Designing an antibody Fv against a DUF6894 family protein

The target was a DUF6894 family protein from Devosia nitrariae, possibly a single domain of it. All structures and binding effects described here were computed, not measured.

Target sequence: MPHYFFDVENGSAFRDYVGRDLASLQAAKREADEALSAAVKNDLSRDTRRDIAINVRDEASIVVLRVALSYSATPPLPQG

Starting design: VH: EVQLVESGGGLIQPGGSLRLSCAASGFTFSRSNMSWVRQAPGKGLEWVSVIYRSGNIYYADSVKGRFTISRDNSKNTLYLQMSSLRAEDTAVYYCARLDSGSPDYWGQGTMVTVSS VL: DIQMTQSPFTLSASVGDRVTITCRASQSSDGRLNWYQQKPGKAPKLLIYAAFILQSGVPSRFSGSESGTDFTLTISSLQPEDFATYYCQQISEESTTFGQGTKVEIK

Folding the sequences together gives this model.
């Protein structure tokens, strides 16, 4: 069973030193997509911008998948 | 069903030795990352040691040189060999399986009391 | 090694209150920062990983944030089942460190 590591980027970086056994890269993508979804559930009421990425690494430390999301809630420029 | 059962705790005098065991079932033990964590009575959690699936081993500074983590994959068992025990080592010792996302697979704990 | 200083040690609150718990790391690290809930006689339960990502099945009233070496866990509206002890944990390759814990009690 393959082992994958899920590094998180959110301005800062959070390296996964533990990893997880998953049946396939497709399963790892589902885990990464769920992590992005869970990150959106975090309170955004004070955020105007958030960029989040999950880098999936294999046991050879190769990034085999990157999923990312960019959020912004900024006022439109004044008309003028 | 994942199960982790610790054993081997008891009362020991300072300077003594004790070996804790953690019997694992319900997962492929040989591919797992395993850890020991302790909690002194009425106190918080304190990490003790980790053995990664790669074979890499690390210890908390407070136990380094006195404790040895090991595993026997043929018996699905994690061990903690403790020596030169001190009063501050008194705690419930938990074994835990570590995954990304830090799963809730912890044993029930075994109590170690170091007292003269 | 990184020390995790958690505050407050004890917090008294009522159902419906907004609760904030803080962890400060002694230095910067790229290790994961997790938050756990522990009830008496039970193993800890993961709430938040990588500072702000909710574990599956965790209510959205829990949230996490980070600024430099400061990390917070917030419960937006405290529920009766939320009275427990909370720990932060930073995981790095060579060590793992827990904060001292914060006991959230009924006011």
């Amino acid at each position: 069973m393959p082992h994958y590591f899920f590094d998180v980027e959110n301005g800062s970086a959070f390296r996964d030193y533990v990893g997880r056994d998953l049946a396939s890269l497709q399963a790892a993508k589902r885990e990464a997509d769920e992590a992005l979804s869970a990150a959106v559930k975090n309170d955004l009421s004070r955020d105007t911008r958030r960029d989040i990425a999950i880098n999936v690494r294999d046991e050879a430390s190769i990034v085999v998948l990157r999923v990312a999301l960019s959020y912004s809630a900024t006022p439109p420029l004044p008309q003028g | 069903e994942v199960q982790l059962v610790e054993s081997g705790g008891g009362l020991i005098q300072p300077g003594g030795s004790l070996r804790l065991s953690c019997a694992a079932s319900g997962f492929t033990f040989s591919r797992s990352n395993m850890s020991w964590v302790r909690q002194a009575p009425g106190k918080g959690l304190e990490w003790v040691s980790v053995i990664y699936r790669s074979g890499n081993i690390y210890y908390a500074d407070s136990v380094k040189g006195r404790f040895t983590i090991s595993r026997d994959n043929s018996k699905n068992t994690l061990y903690l060999q403790m020596s030169s025990l001190r009063a501050e080592d008194t705690a419930v010792y938990y074994c835990a399986r570590l995954d990304s996302g830090s799963p809730d697979y912890w044993g029930q704990g075994t109590m170690v009391t170091v007292s003269s | 090694d990184i020390q995790m200083t958690q505050s407050p040690f004890t917090l008294s609150a009522s159902v419906g209150d907004r609760v904030t718990i803080t962890c400060r790391a002694s230095q910067s690290s790229d290790g994961r920062l997790n938050w756990y809930q522990q009830k008496p006689g039970k193993a800890p339960k993961l709430l938040i990983y990588a500072a702000f990502i909710l574990q599956s099945g965790v209510p959205s009233r829990f949230s996490g944030s980070e600024s430099g070496t400061d990390f917070t866990l917030t419960i937006s509206s405290l529920q009766p089942e939320d009275f427990a002890t909370y720990y932060c944990q930073q995981i790095s390759e060579e060590s793992t460190t827990f904060g001292q814990g914060t006991k959230v009690e009924i006011k």

Binder residues carry H: for the heavy chain or L: for the light chain, and target residues have no prefix. Numbering runs sequentially along each chain.

The starting design straddled a target loop that includes F14 to D21. The heavy chain held one end, where H:R31 and H:R53 formed salt bridges with D21, and H:N33 and H:S100 hydrogen-bonded to the backbone of V18 and G19. The light chain gripped R15 and Y17 through L:D30, surrounded F14, and laid L:F52 and L:I53 across a largely nonpolar patch between a strand and a helix. Each round altered the best design so far, called the working design.

Round 1. H:R53->Y, H:S100->G and L:G31->L were made together. H:R53 had hydrogen-bonded to the target's H3 and formed salt bridges with D21 and E59, H:S100 had hydrogen-bonded to D16 and G19, and L:G31 had only grazed F14, R15 and Y17. Against the working design, the prediction was far worse. No reliable pose emerged. Losing the arginine's charge and the serine's hydroxyl probably hurt, though the three swaps could not be judged separately.

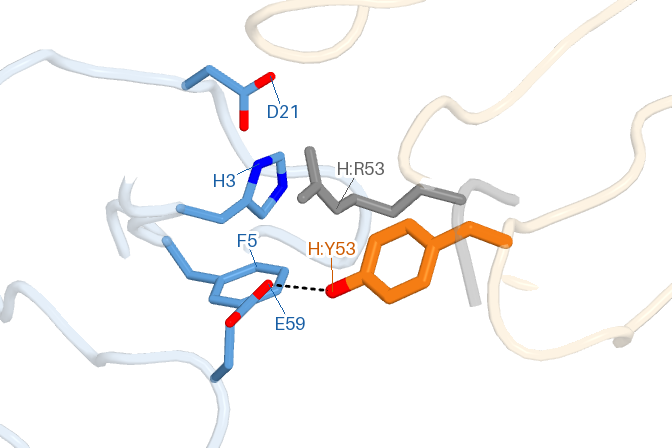
H:R53->Y beside target H3, F5, D21 and E59, with the old side chain in gray, the new one in orange and target residues in blue. Each close-up shows one of several predicted models, with close polar atoms joined by dashes; a bond that most other predictions lack is treated as absent in the text.

Round 2. L:D30->L replaced a CDR-L1 aspartate that had paired backbone to backbone with R15, rested against it, and hydrogen-bonded to Y17. Predicted binding fell far short of the working design's. The complex could not be modelled with confidence. Leucine has no side-chain hydrogen-bonding group, so losing the bond to Y17 was a plausible cause.

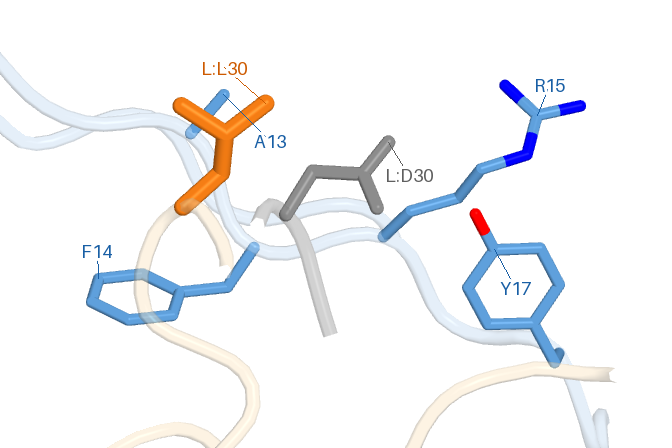
L:D30->L laid onto the earlier design's pose, near target A13, F14, R15 and Y17.

Round 3. L:D30->T put a small polar residue at the same contact with R15 and Y17. The computed grip was much looser than before, with no dependable pose. Since neither leucine nor threonine could stand in, the site seemed to need aspartate's shape or negative charge, and polarity alone was not enough.

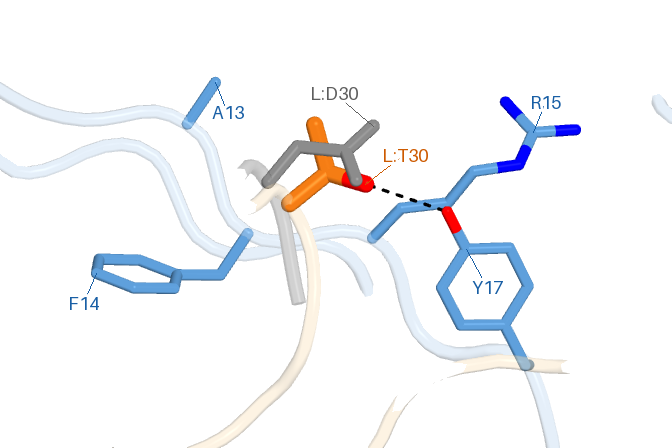
L:D30->T near target A13, F14, R15 and Y17.

Round 4. L:F52->D and L:I53->W changed two CDR-L2 neighbours. L:F52 had lain against V8, N10, A39 and I52, and L:I53 against V8, A35, A38 and A39. The pair was predicted to be far worse than the working design, and its placement was uncertain. Burying a charge on this nonpolar patch is likely costly, and tryptophan may have been too large beside the helix. Either could have been responsible.

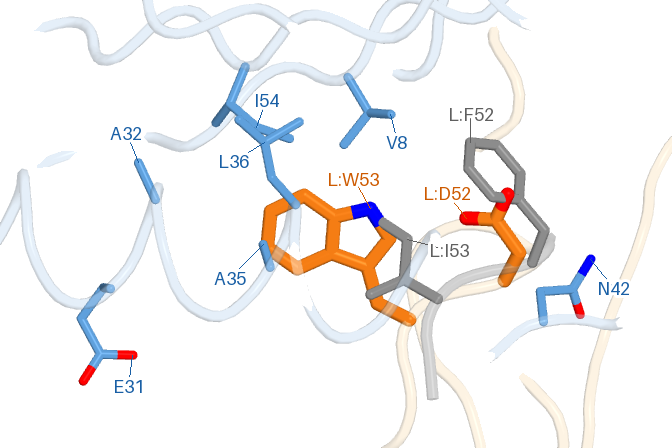
L:F52->D and L:I53->W laid onto the earlier design's pose, with target V8, A35 and N42 among the residues drawn.

Round 5. H:D99->R, L:F52->Q and L:S92->N came together. H:D99 had brushed V18, G19 and R20, L:F52 had covered the patch around V8, and L:S92 had just reached Y17. The variant was expected to underperform the working design by a wide margin. It found no convincing pose. Glutamine may have covered the patch poorly, or the new arginine may have been repelled by R20.

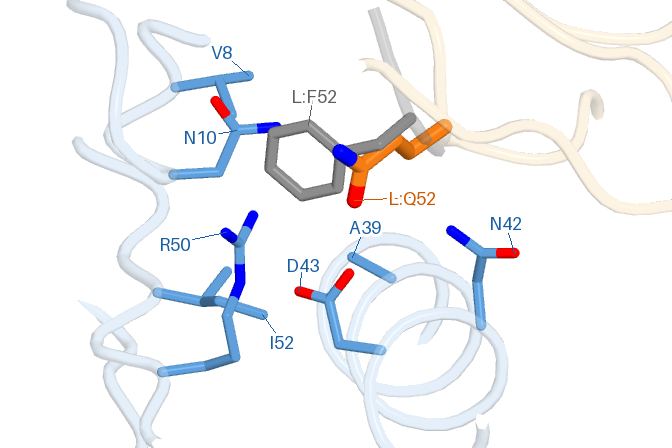
L:F52->Q amid target residues including V8, N10, A39 and I52.

Round 6. H:R31->K exchanged one positive residue for another in CDR-H1. The arginine had leaned on M1, hydrogen-bonded to its backbone and formed a salt bridge with D21. The modelled hold was far weaker than before, and the pose was unresolved. Charge alone apparently did not suffice: arginine's broad guanidinium group can engage two partners more readily than lysine's single amine.

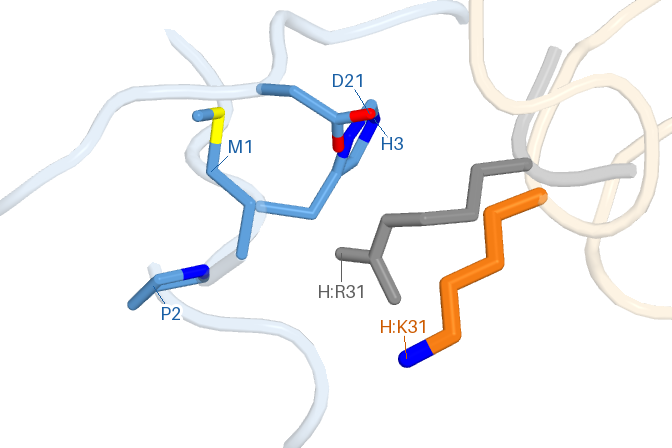
H:R31->K near target M1, P2, H3 and D21.

Round 7. H:D99->N was paired with L:I53->N. The aspartate had lightly touched V18 to R20, while the isoleucine had nestled against V8 and the helix alanines. The prediction was far worse than for the working design, without a trustworthy pose. Asparagine's amide would find few partners among those nonpolar side chains, although the heavy-chain swap may also have contributed.

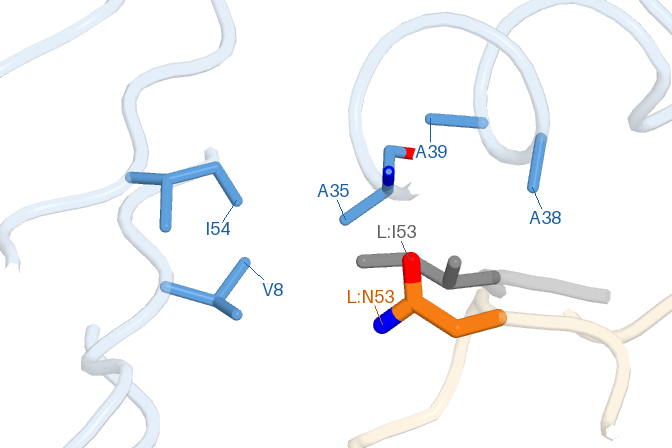
L:I53->N laid onto the earlier design's pose, near target V8, A35, A38, A39 and I54.

Round 8. L:G31->M added a side chain where glycine had skimmed F14, R15 and Y17. Computed binding lagged far behind the working design's, and no clear pose formed. There may have been too little room, or the loop may have needed a backbone shape that glycine adopts easily. A residue with few contacts is not necessarily free to change.

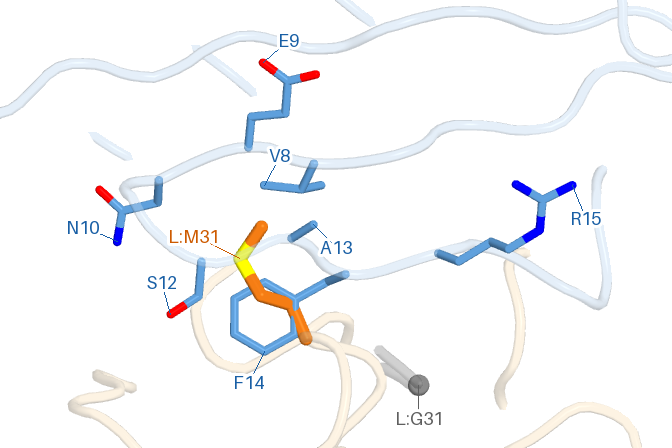
L:G31->M laid onto the earlier design's pose, with target F14 and R15 among the residues drawn.

Round 9. L:R32->I replaced a CDR-L1 arginine that had rested against D16. The predicted grip was tighter than before, and this variant became the working design. Isoleucine packed against F14 and R15, while L:A51 lost contact with F14 and L:I53 with A38. The site probably rewarded nonpolar packing more than positive charge, despite the acidic D16 nearby.

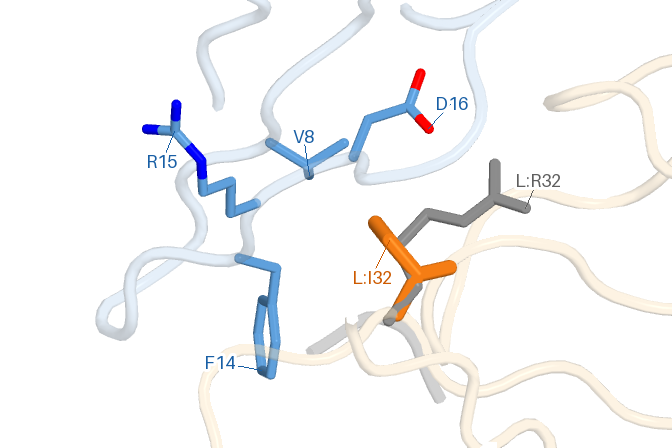
L:R32->I near target V8, F14, R15 and D16.

Round 10. L:G31->D altered the glycine, which now grazed F14 and R15. The variant was predicted to be worse than the working design and was dropped. Aspartate made only faint contact with F14, and neighbouring L:D30 lost both its hydrogen bond and its packing with Y17. As with methionine, adding a side chain seemed to disturb the loop's fit.

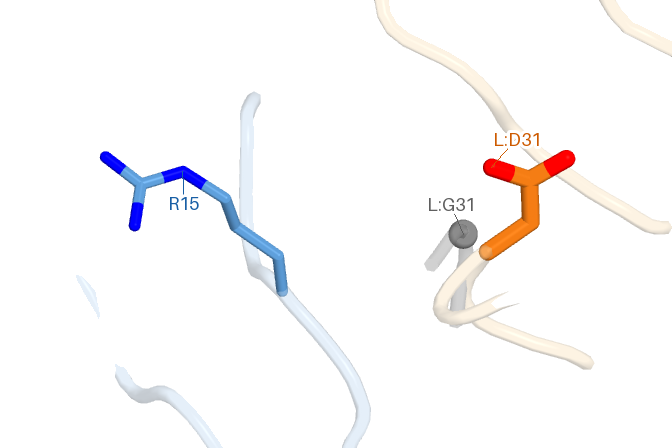
L:G31->D beside target R15.

Round 11. H:D99->I was combined with L:G31->L. The aspartate had by now settled against R20, and the glycine still lay at the edge of F14 and R15. Expected binding was far below the working design's, with no credible pose. This matched the other replacements of L:G31, so it said little about isoleucine at H:99.

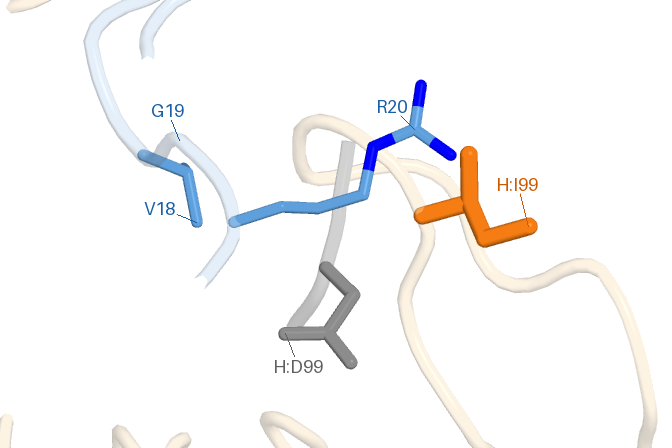
H:D99->I near target V18, G19 and R20.

Round 12. H:D99->Q and H:G101->L changed CDR-H3. H:D99 had packed against R20, and H:G101 had made no lasting target contact. The modelled grip tightened, and both swaps entered the working design. Glutamine kept the contact with R20, while leucine reached F6 on a strand and E31 and A35 on the helix. That added packing was the likelier source of the gain, but neither swap was tested alone.

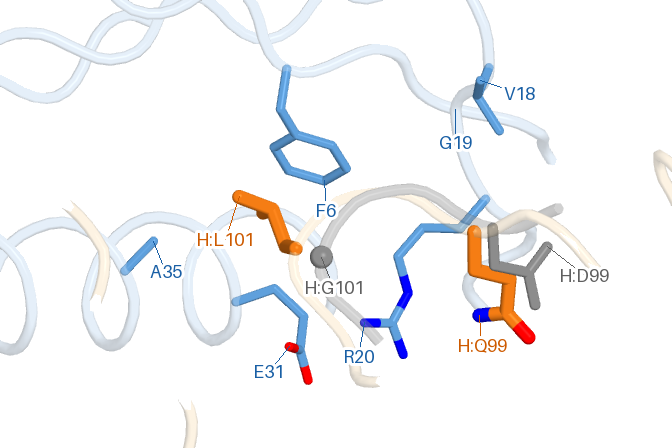
H:D99->Q and H:G101->L near target F6, V18, G19, R20, E31 and A35.

Round 13. L:E93->G removed a CDR-L3 side chain that had lain against Y17. Predicted binding was about the same, so the working design kept its glutamate. Glycine hardly reached Y17, suggesting that this contact contributed little, or that its loss was offset.

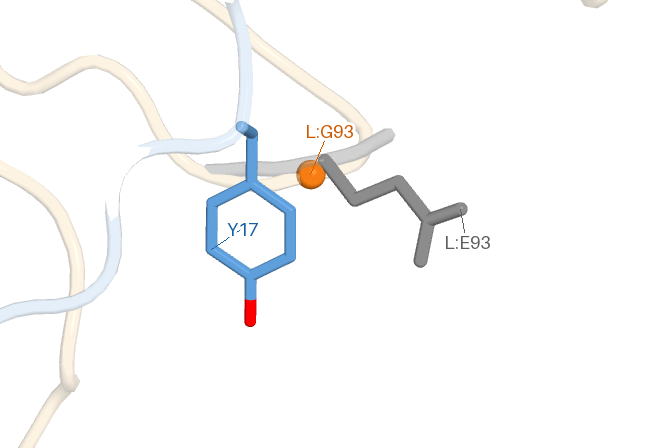
L:E93->G beside target Y17.

Round 14. H:Q99->Y came with L:I32->D. The glutamine had rested on R20, and the isoleucine now lay against R15 and D16. The variant was computed to underperform the working design severely, and no pose could be trusted. Aspartate would give up nonpolar packing and bring a like charge close to D16, though tyrosine's bulk could also have mattered.

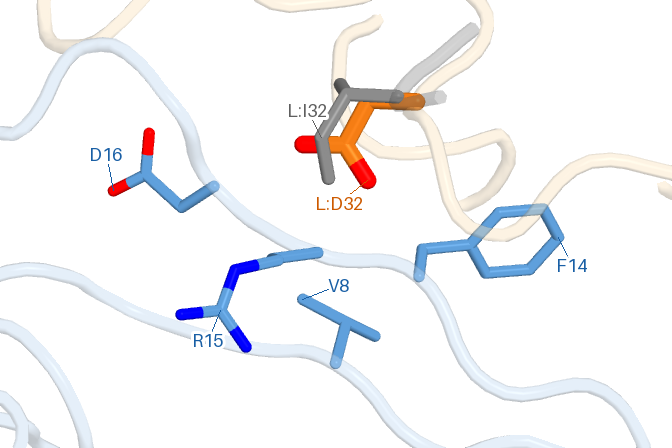
L:I32->D laid onto the earlier design's pose, near target V8, F14, R15 and D16.

Round 15. H:L98->Y, L:I32->F and L:T96->W introduced three aromatic residues. H:L98 had touched V18, L:I32 had touched R15 and D16, and L:T96 had no consistent target contact. The predicted grip was tighter than before, and all three swaps were kept. Tyrosine and tryptophan both packed against V18, and phenylalanine spanned V8, F14, R15 and D16. L:A51 regained F14, L:I53 gained contact with V8, and a hydrogen bond to R20 passed from the backbone of H:S100 to that of H:L101. The larger rings probably filled the interface more completely, but their individual shares were unknown.

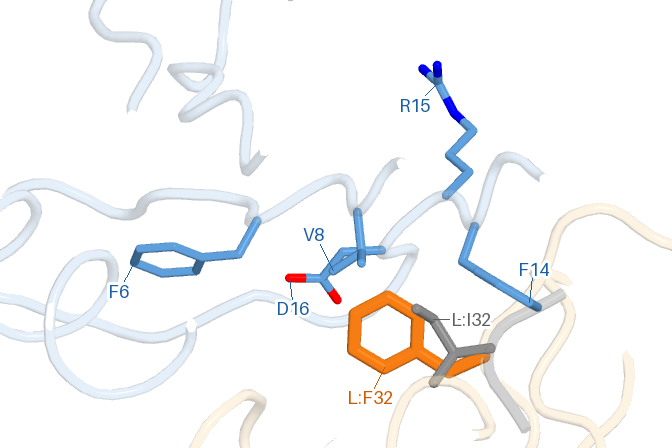
L:I32->F near target F6, V8, F14, R15 and D16.

The round 15 variant was the best overall, with a confidently modelled interface and far better predicted binding than the start. It carried H:L98->Y, H:D99->Q, H:G101->L, L:R32->F and L:T96->W.

Final design: VH: EVQLVESGGGLIQPGGSLRLSCAASGFTFSRSNMSWVRQAPGKGLEWVSVIYRSGNIYYADSVKGRFTISRDNSKNTLYLQMSSLRAEDTAVYYCARYQSLSPDYWGQGTMVTVSS VL: DIQMTQSPFTLSASVGDRVTITCRASQSSDGFLNWYQQKPGKAPKLLIYAAFILQSGVPSRFSGSESGTDFTLTISSLQPEDFATYYCQQISEESWTFGQGTKVEIK

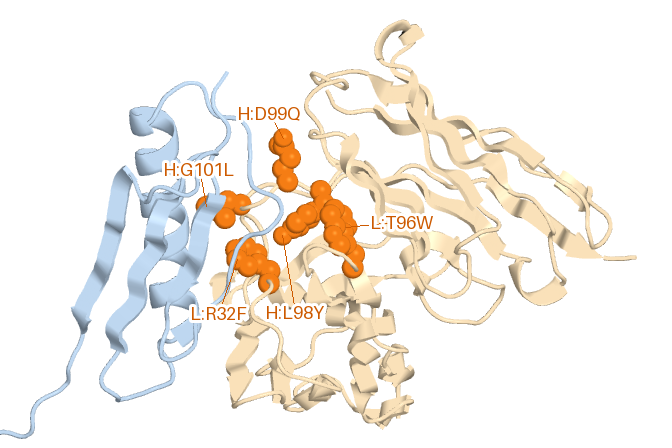
The final complex, with the target in pale blue, the binder in pale orange and side chains that differ from the start as orange spheres.

For this target, the predictions favor preserving the polar anchors and adding nonpolar packing between them. The clearest anchors were arginine at H:31, facing M1 and D21, and aspartate at L:30, facing R15 and Y17, with glycine beside it at L:31. Less directly, they support keeping H:R53 against D21 and E59, H:S100 against D16 and G19, and L:F52 and L:I53 on the patch around V8 and A39.

The favored packing came from a hydrophobic residue at L:32 near F14, leucine at H:101 near F6 and A35, and aromatic rings at H:98 and L:96 around V18, although only L:32 was tested alone. Glutamine was accepted at H:99, and L:93 tolerated glycine. The predictions argue against side chains at L:31 and against even modest substitutions at H:31 and L:30. On the weaker evidence of combined swaps, they also discourage polar residues on the V8 patch and a negative charge at L:32, next to D16.